# Designing a nanobody against an EthD domain-containing protein

The target is an EthD domain-containing protein from an Acidimicrobiales bacterium.

Target sequence: MVGPDGPAPVEGEGLGDGPVRLIAFVKRREGTTREEFLEHWRDRHGPLIRDTPGLARHIERYEQMAARPGDRSGWDGVAVQQFRSWSDFVGLLSDPAAAAMRADEEAFLDPASTKVVFTADRVVVIGDDALTSDVEMTLDEPVTPLDELSPEGGREPRERSR

Starting nanobody, numbered sequentially rather than by an antibody scheme: QVQLQESGGGLVQAGGSLRLSCAASGRTDSIFLMAWFRQTPGKEREFVAAIFWDDGSTLYADSVKGRLTISRGNAKNTVSLQMNVLKPDDTAVYYCAALKDRGARFTFYWGQGTQVTVSS

Here is the predicted structure of the unmutated complex.
Amino acid sequence: MVGPDGPAPVEGEGLGDGPVRLIAFVKRREGTTREEFLEHWRDRHGPLIRDTPGLARHIERYEQMAARPGDRSGWDGVAVQQFRSWSDFVGLLSDPAAAAMRADEEAFLDPASTKVVFTADRVVVIGDDALTSDVEMTLDEPVTPLDELSPEGGREPRERSR
Amino acid sequence: QVQLQESGGGLVQAGGSLRLSCAASGRTDSIFLMAWFRQTPGKEREFVAAIFWDDGSTLYADSVKGRLTISRGNAKNTVSLQMNVLKPDDTAVYYCAALKDRGARFTFYWGQGTQVTVSS
Repeated sequence: MVGPDGPAPVEGEGLGDGPVRLIAFVKRREGTTREEFLEHWRDRHGPLIRDTPGLARHIERYEQMAARPGDRSGWDGVAVQQFRSWSDFVGLLSDPAAAAMRADEEAFLDPASTKVVFTADRVVVIGDDALTSDVEMTLDEPVTPLDELSPEGGREPRERSR
Repeated sequence: QVQLQESGGGLVQAGGSLRLSCAASGRTDSIFLMAWFRQTPGKEREFVAAIFWDDGSTLYADSVKGRLTISRGNAKNTVSLQMNVLKPDDTAVYYCAALKDRGARFTFYWGQGTQVTVSS
């Protein structure tokens, strides 16, 4: 905790009520192949969460992103979980069904290697997922294939930063 | 593993106050947050309040905002729940809980509970 020599803790203010997003970097359990890990993750673990009301009712979004073959990071995948609120995050973890989720994780993950980041609000710098009500959808024509662009390339009138 | 002991429950008149305490002992490493839940017979356990262990940030259920306050206790590894302007609807068994972070495996550990009864 914060002592006399450290910064004082933030007093008393409650957290905002979400959304809560966490990003987990995972490694497979020792002794499993990459294929065994991915099959379990996709075909057992994902459906367990989706099909168990005590888990699924709290989750706004759950994505699994496998590391590509040939990736050199040492990670086997990334999971993104988003909750509408901190109360939903706590609700998932306090549900009796959480024990089954934990038990299943032991079958295919190395929990000691997992790293988690709780992320702040997302900022979209490039892409069409920009903020909604404060950004008019400026729908340009779909990008044509490169071989249909003008010879001058960069003169496309509607280029994309949006 | 971590062991949690609640105290401070009891009988109180509506409009009154009560302070609950929870002491954590045993394996207290890697606590992510401490929380209070409550449960009435026949209902699911309901989240009441939490305090994040690293920075002291707090979280409250809407039903208790402004009346209940979670804080660190004076003793090491303790939390308190100050309960003001109590209503009969606050009658429940109150459970202290610790959420531990073990490599993105967040697991709750529970105390035995303390009864709070608010009379009309």

All structures and effects on binding here are computational predictions, not measurements.

## CDR3 and the target's helices

Assume Phe108His is introduced in the binder's CDR3. Is binding predicted to drop?

Result: Yes, sharply. Phe108 rests against target Val90, Leu93 and Ser94, and with histidine there the binder cannot be placed reliably. This largely nonpolar patch probably suits a phenyl ring better than a smaller, more polar one.

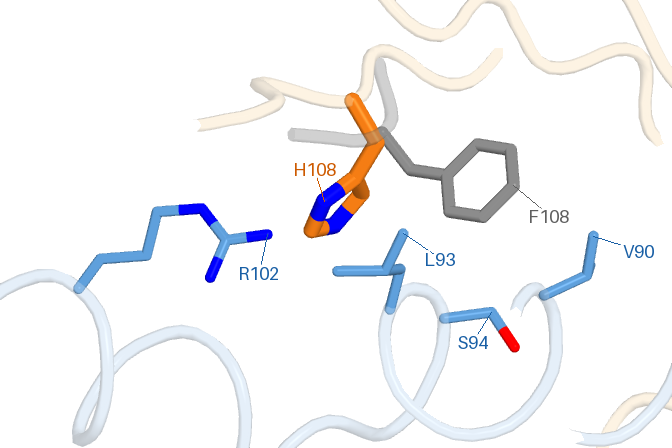
Phe108His overlaid on the earlier pose, with the old side chain gray, the new one orange, and target Val90, Leu93, Ser94 and Arg102 blue. Here and below, any dashes link polar atoms that lie close in one sampled model; only those that persist from model to model count as bonds in the text.

Would the CDR3 variant Phe106Ala be preferred over the starting design?

Result: No, the starting design is predicted to bind far better. Phe106 nestles against target Phe89, Leu93 and Phe118. Alanine leaves only a methyl group, likely too little to fill this hydrophobic site, and no dependable binding pose emerges.

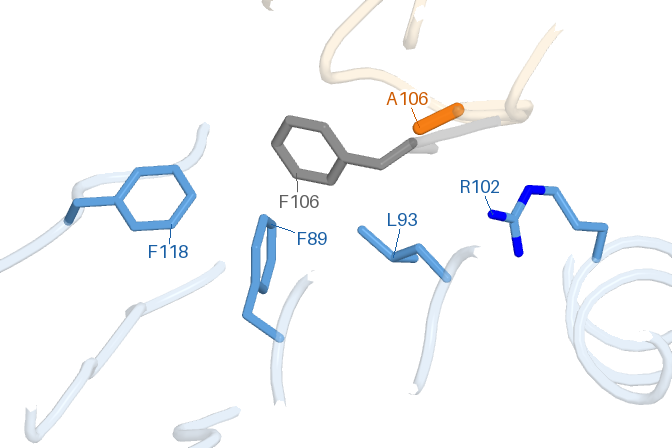
Phe106Ala overlaid on the earlier pose, with target Phe89, Leu93, Arg102 and Phe118.

Is Gly103Asp, also in CDR3, deleterious to binding?

Result: No, it is predicted to be neutral. Glycine grazes target Pro111 and Thr114. In a shifted pose, aspartate does the same and brushes Ala112, gaining no firm contact. The starting design remains the current lead.

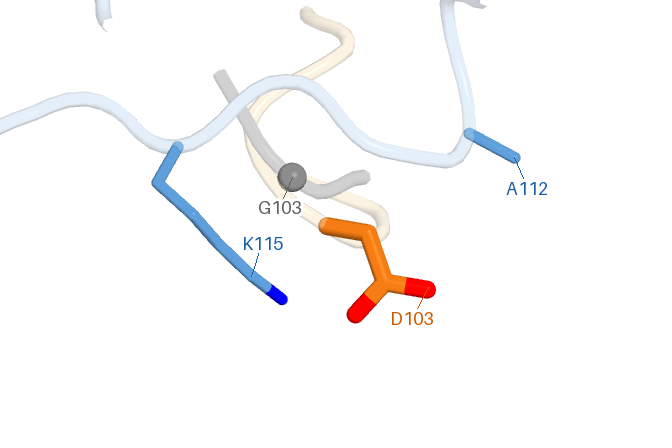
Gly103Asp near target Ala112 and Lys115, with the old binder overlaid on the new pose.

Suppose CDR3 carries Phe108Leu. Is binding expected to weaken?

Result: Yes, it is predicted to drop. Leucine keeps target Val90 but loses Leu93 and Ser94. The binder shifts, gaining some contacts elsewhere while its Trp110 leaves target Ser94. Together with the histidine variant, this suggests that position 108 needs both reach and nonpolar character.

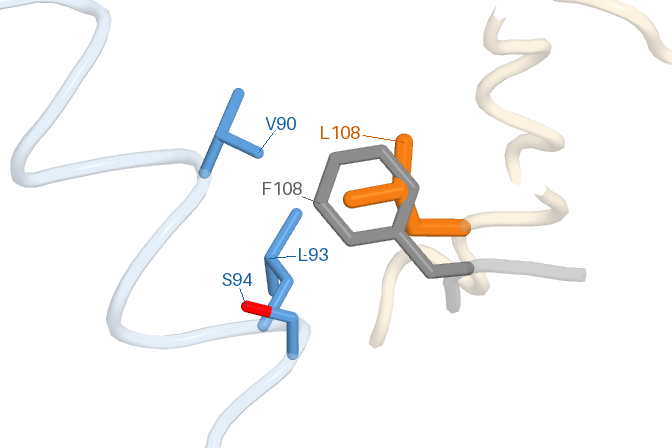
Phe108Leu with target Val90, Leu93 and Ser94.

## Acidic residues in CDR3 and CDR2

Would Asp101Glu in CDR3 be preferred over the current lead?

Result: Yes, it is predicted to bind better and becomes the current lead. Aspartate has no consistent target contact, while the longer glutamate just reaches target Val116. As the pose shifts, binder Ala104 trades packing against target Thr114 and Val116 for a backbone hydrogen bond to Thr114, and binder Phe37 leaves target Val90. The benefit may come from reseating the loop.

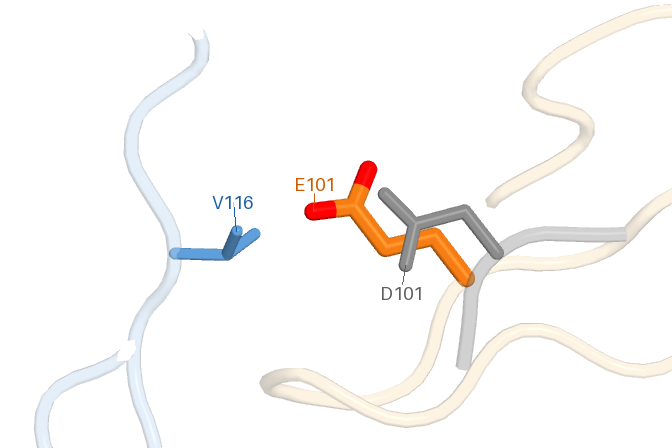
Asp101Glu with target Val116.

Is the CDR2 substitution Asp54Glu harmful to binding?

Result: No, it is predicted to be advantageous, and it joins Asp101Glu in the current lead. Neither side chain touches the target consistently, and binder Arg105 stops packing against target Glu106. The contacts do not explain the gain.

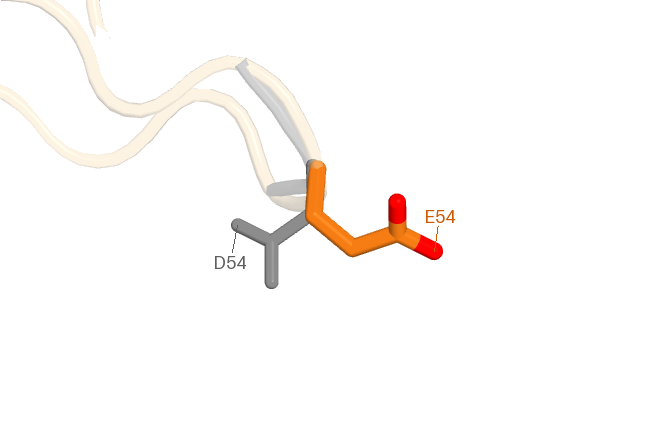
Asp54Glu, with no target residue close enough to be drawn.

## Along the CDR3 loop

Assume Phe106Leu is introduced. Is binding predicted to fall?

Result: Yes, by a wide margin. In the current lead, the ring lies against target Phe89, Leu93, Val116 and Phe118, whereas leucine only skims Leu93. The pose moves, and binder Ala104 loses its hydrogen bond. As with alanine, a smaller hydrophobic side chain seems unable to span this site.

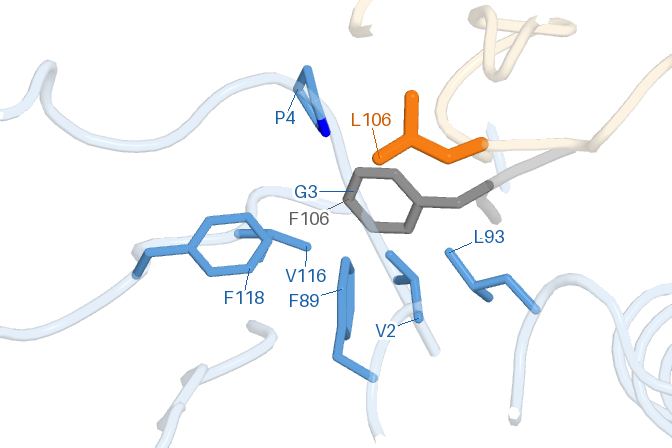
Phe106Leu with target residues including Phe89, Leu93, Val116 and Phe118.

Would Gly103Ile engage the target better than the current lead?

Result: No, its predicted binding is much worse. Glycine lightly touches target Pro111, Thr114, Lys115 and Val116, while isoleucine settles against Ala112 in an altered pose. Binder Ala104 gains packing but loses its hydrogen bond to target Thr114. Since aspartate is tolerated in the starting design, the trouble may be isoleucine's branched bulk rather than a strict need for glycine.

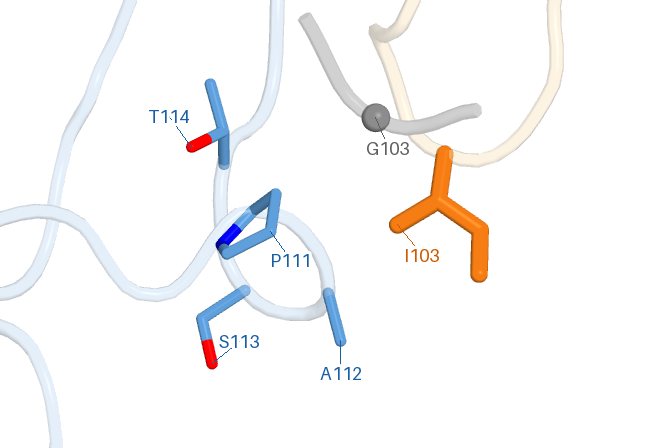
Gly103Ile with target Pro111, Ala112, Ser113 and Thr114.

Is the neighboring substitution Ala104Asp deleterious?

Result: Yes, it is predicted to be severely so. Aspartate presses against target Pro111 and Thr114, but the binder shifts and the backbone hydrogen bond to Thr114 disappears. A larger, charged group plausibly fits poorly where the loop runs so close to the target.

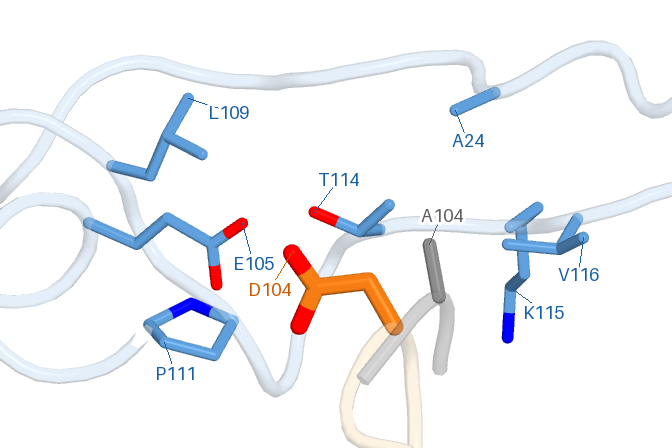
Ala104Asp with target residues including Glu105, Pro111, Thr114 and Val116.

Suppose Leu99Glu is made near the start of CDR3. Is binding expected to drop?

Result: Yes, a steep drop is predicted. Leu99 leans on target Leu93, while glutamate finds no steady partner. In the shifted pose, binder Phe32 leaves target Trp86, and binder Ala104 loses its hydrogen bond. A carboxylate prefers water and is probably a poor match for this oily surface.

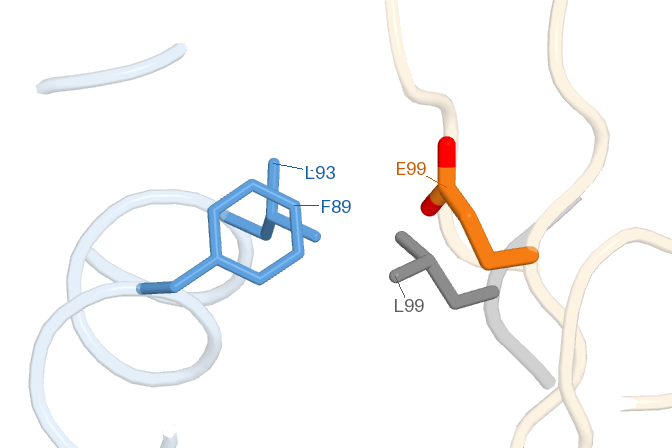
Leu99Glu with target Phe89 and Leu93.

Would the Arg105Leu variant be preferred over the current lead?

Result: Yes, it is predicted to bind better and is carried forward. Arg105 forms salt bridges with target Glu105 and Glu106, lies against target Arg102 and Pro111, and hydrogen bonds to that arginine's backbone. Leucine simply rests against target Glu105 and Pro111.

Meanwhile, the binder's own Arg102 takes over the salt bridge to target Glu106 and meets Pro111, and binder Ala104 reaches target Ala24. Exposed salt bridges often contribute little, so leucine may supply useful packing while a neighbor handles the charge.

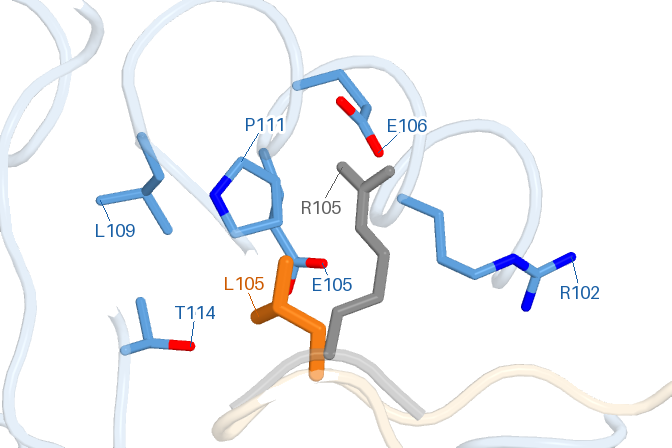
Arg105Leu with target residues including Arg102, Glu105, Glu106 and Pro111.

## Across the CDR loops

Is Phe52Pro in CDR2 deleterious to binding?

Result: Yes, it is predicted to weaken binding. Phe52 touches target Leu15 and Trp86, but proline keeps only Leu15, and binder Leu59 parts from target Asp17. Losing the aromatic contact is a likely cause, though proline also constrains the backbone.

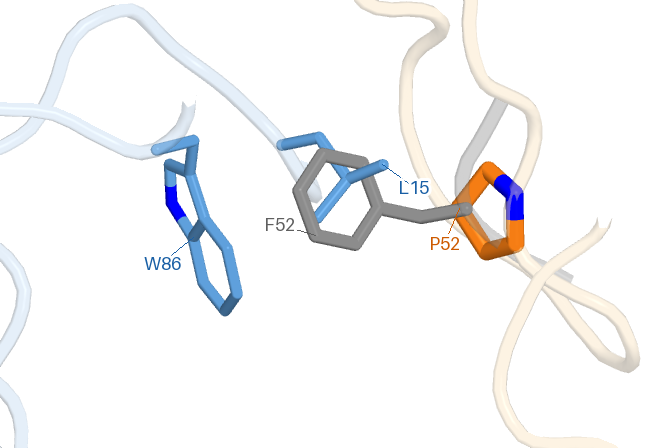
Phe52Pro with target Leu15 and Trp86.

Assume Arg102His is introduced in the binder's CDR3. Is binding predicted to drop?

Result: No, it is predicted to stay about level, and the current lead stands. Histidine keeps the contact with target Pro111 but gives up the salt bridge to Glu106, suggesting that this charge pair is dispensable.

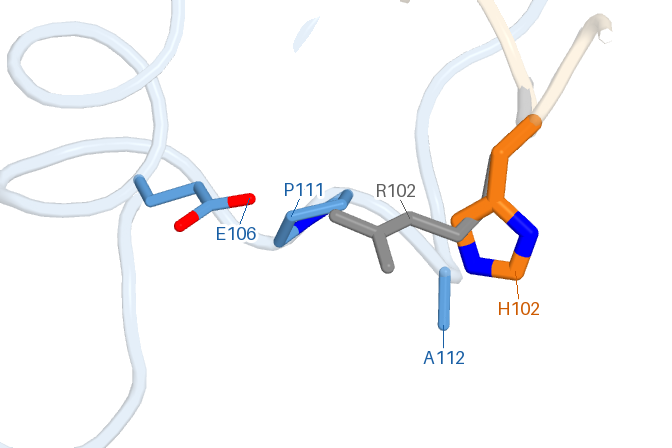
Arg102His with target Glu106, Pro111 and Ala112.

Would the CDR1 variant Leu33Gln be favored over the current lead?

Result: No, the current lead is predicted to bind far better. Leucine only brushes target Val90, while glutamine lies against Trp86. The pose changes, costing binder Leu59 its contact with target Asp17, and binder Ala104 its contact with target Ala24 and hydrogen bond to Thr114. Leu33 may help position the loops despite touching little itself.

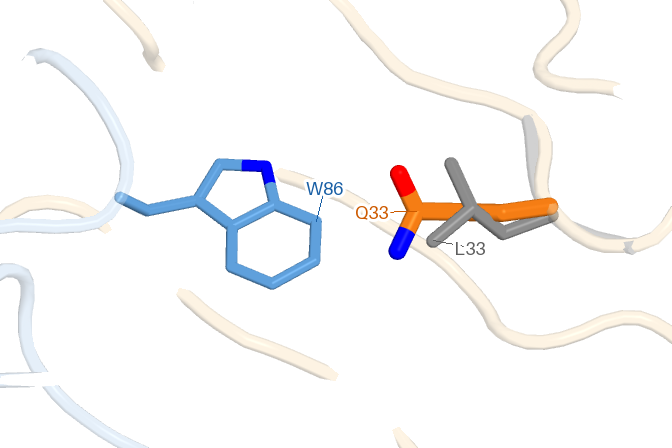
Leu33Gln near target Trp86, with the old binder overlaid on the new pose.

Is Leu99Tyr in CDR3 detrimental?

Result: Yes, predicted binding is much worse. Tyrosine keeps target Leu93 and adds Phe89 and Phe118, but the binder shifts. Its Arg102 loses target Glu106 and Pro111, and its Leu59 loses target Asp17. The larger ring seems to gain local contacts at the expense of the overall fit.

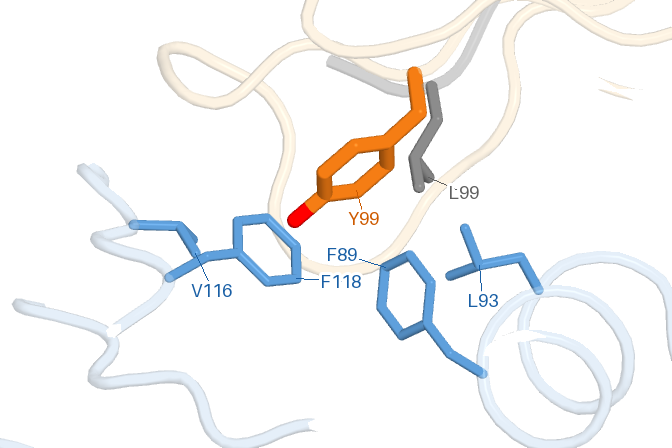
Leu99Tyr with target Phe89, Leu93, Val116 and Phe118, the old binder overlaid on the new pose.

Suppose CDR2 carries Thr58Lys. Is binding expected to decline?

Result: No, little change is predicted, and the substitution is not kept. Threonine grazes target Glu13 and Leu15, and lysine touches Glu11 and Gly12 just as lightly. The new positive charge gains no salt bridge with this acidic stretch.

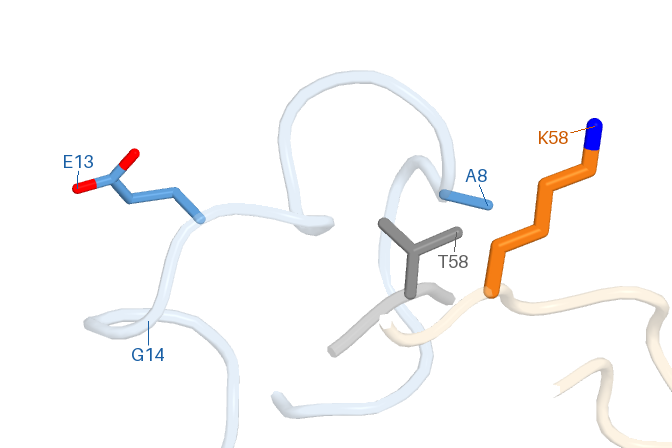
Thr58Lys with target Ala8, Glu13 and Gly14.

Would Leu99Glu in CDR3 be preferred now that the current lead includes Arg105Leu?

Result: No, it is again predicted to bind far worse. This time glutamate retains leucine's contact with target Leu93, but the pose moves, separating binder Phe32, Arg102 and Ala104 from target Trp86, Pro111 and Ala24, respectively. Charge appears unwelcome here whether or not the side chain makes contact.

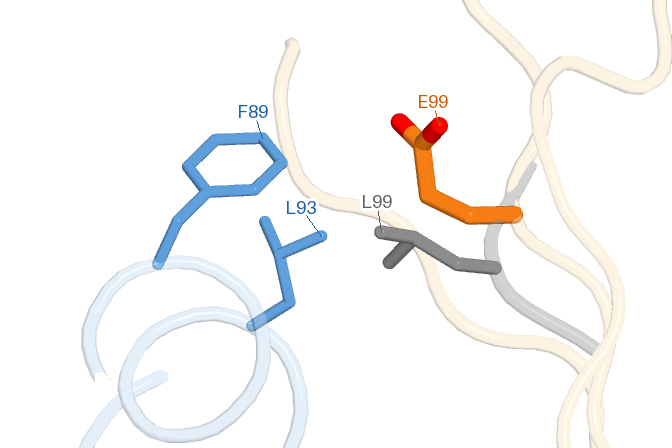
Leu99Glu beside target Phe89 and Leu93.

Is Ser57Asn in CDR2 deleterious?

Result: No, it is predicted to be neutral, leaving the current lead in place. Both small polar side chains sit against target Leu15. The salt bridge from binder Glu44 to target Arg57 is lost at no evident cost.

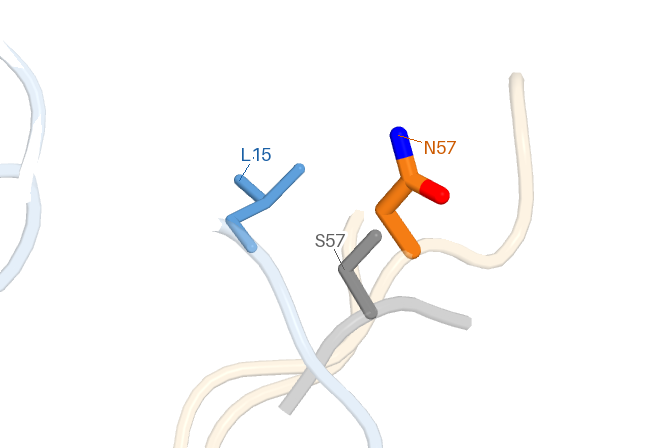
Ser57Asn with target Leu15.

## The whole interface

The best design combines Asp54Glu, Asp101Glu and Arg105Leu, and is predicted to bind far better than the starting nanobody, with a confidently modelled interface.

Final sequence: QVQLQESGGGLVQAGGSLRLSCAASGRTDSIFLMAWFRQTPGKEREFVAAIFWEDGSTLYADSVKGRLTISRGNAKNTVSLQMNVLKPDDTAVYYCAALKERGALFTFYWGQGTQVTVSS

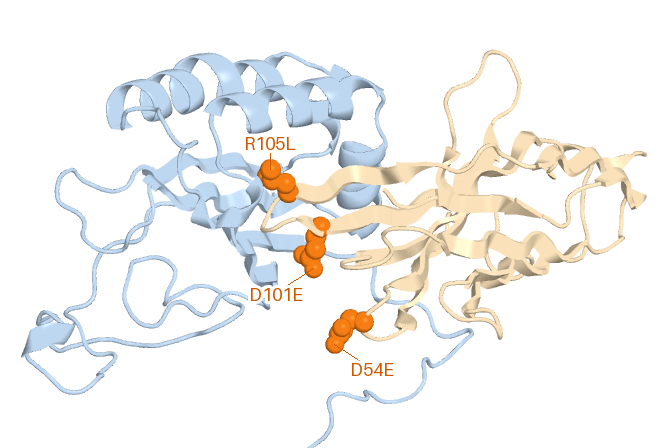
The final complex, with the target pale blue, the binder pale orange and the substituted side chains as orange spheres.

## What this target wants from a binder

The predictions favor hydrophobic coverage of target Trp86, Phe89, Val90, Leu93, Val116 and Phe118. On the binder, that means phenylalanine at 106, 108 and 52, and a medium-sized nonpolar side chain, leucine, at 99. Binder Phe32, Phe37, Phe47, Leu59 and Trp110 extend the modelled packing, although no variant tests them.

They also favor leucine at binder positions 33 and 105, and a small Ala104 whose backbone can hydrogen bond to target Thr114. Glutamate is preferred to aspartate at 54 and 101, despite little or no direct contact. Positions 57, 58 and 102 tolerate the substitutions tried.

The changes to avoid, according to the predictions, are shrinking the key phenylalanines, putting negative charge at 99 or 104, and introducing glutamine at 33, tyrosine at 99 or isoleucine at 103.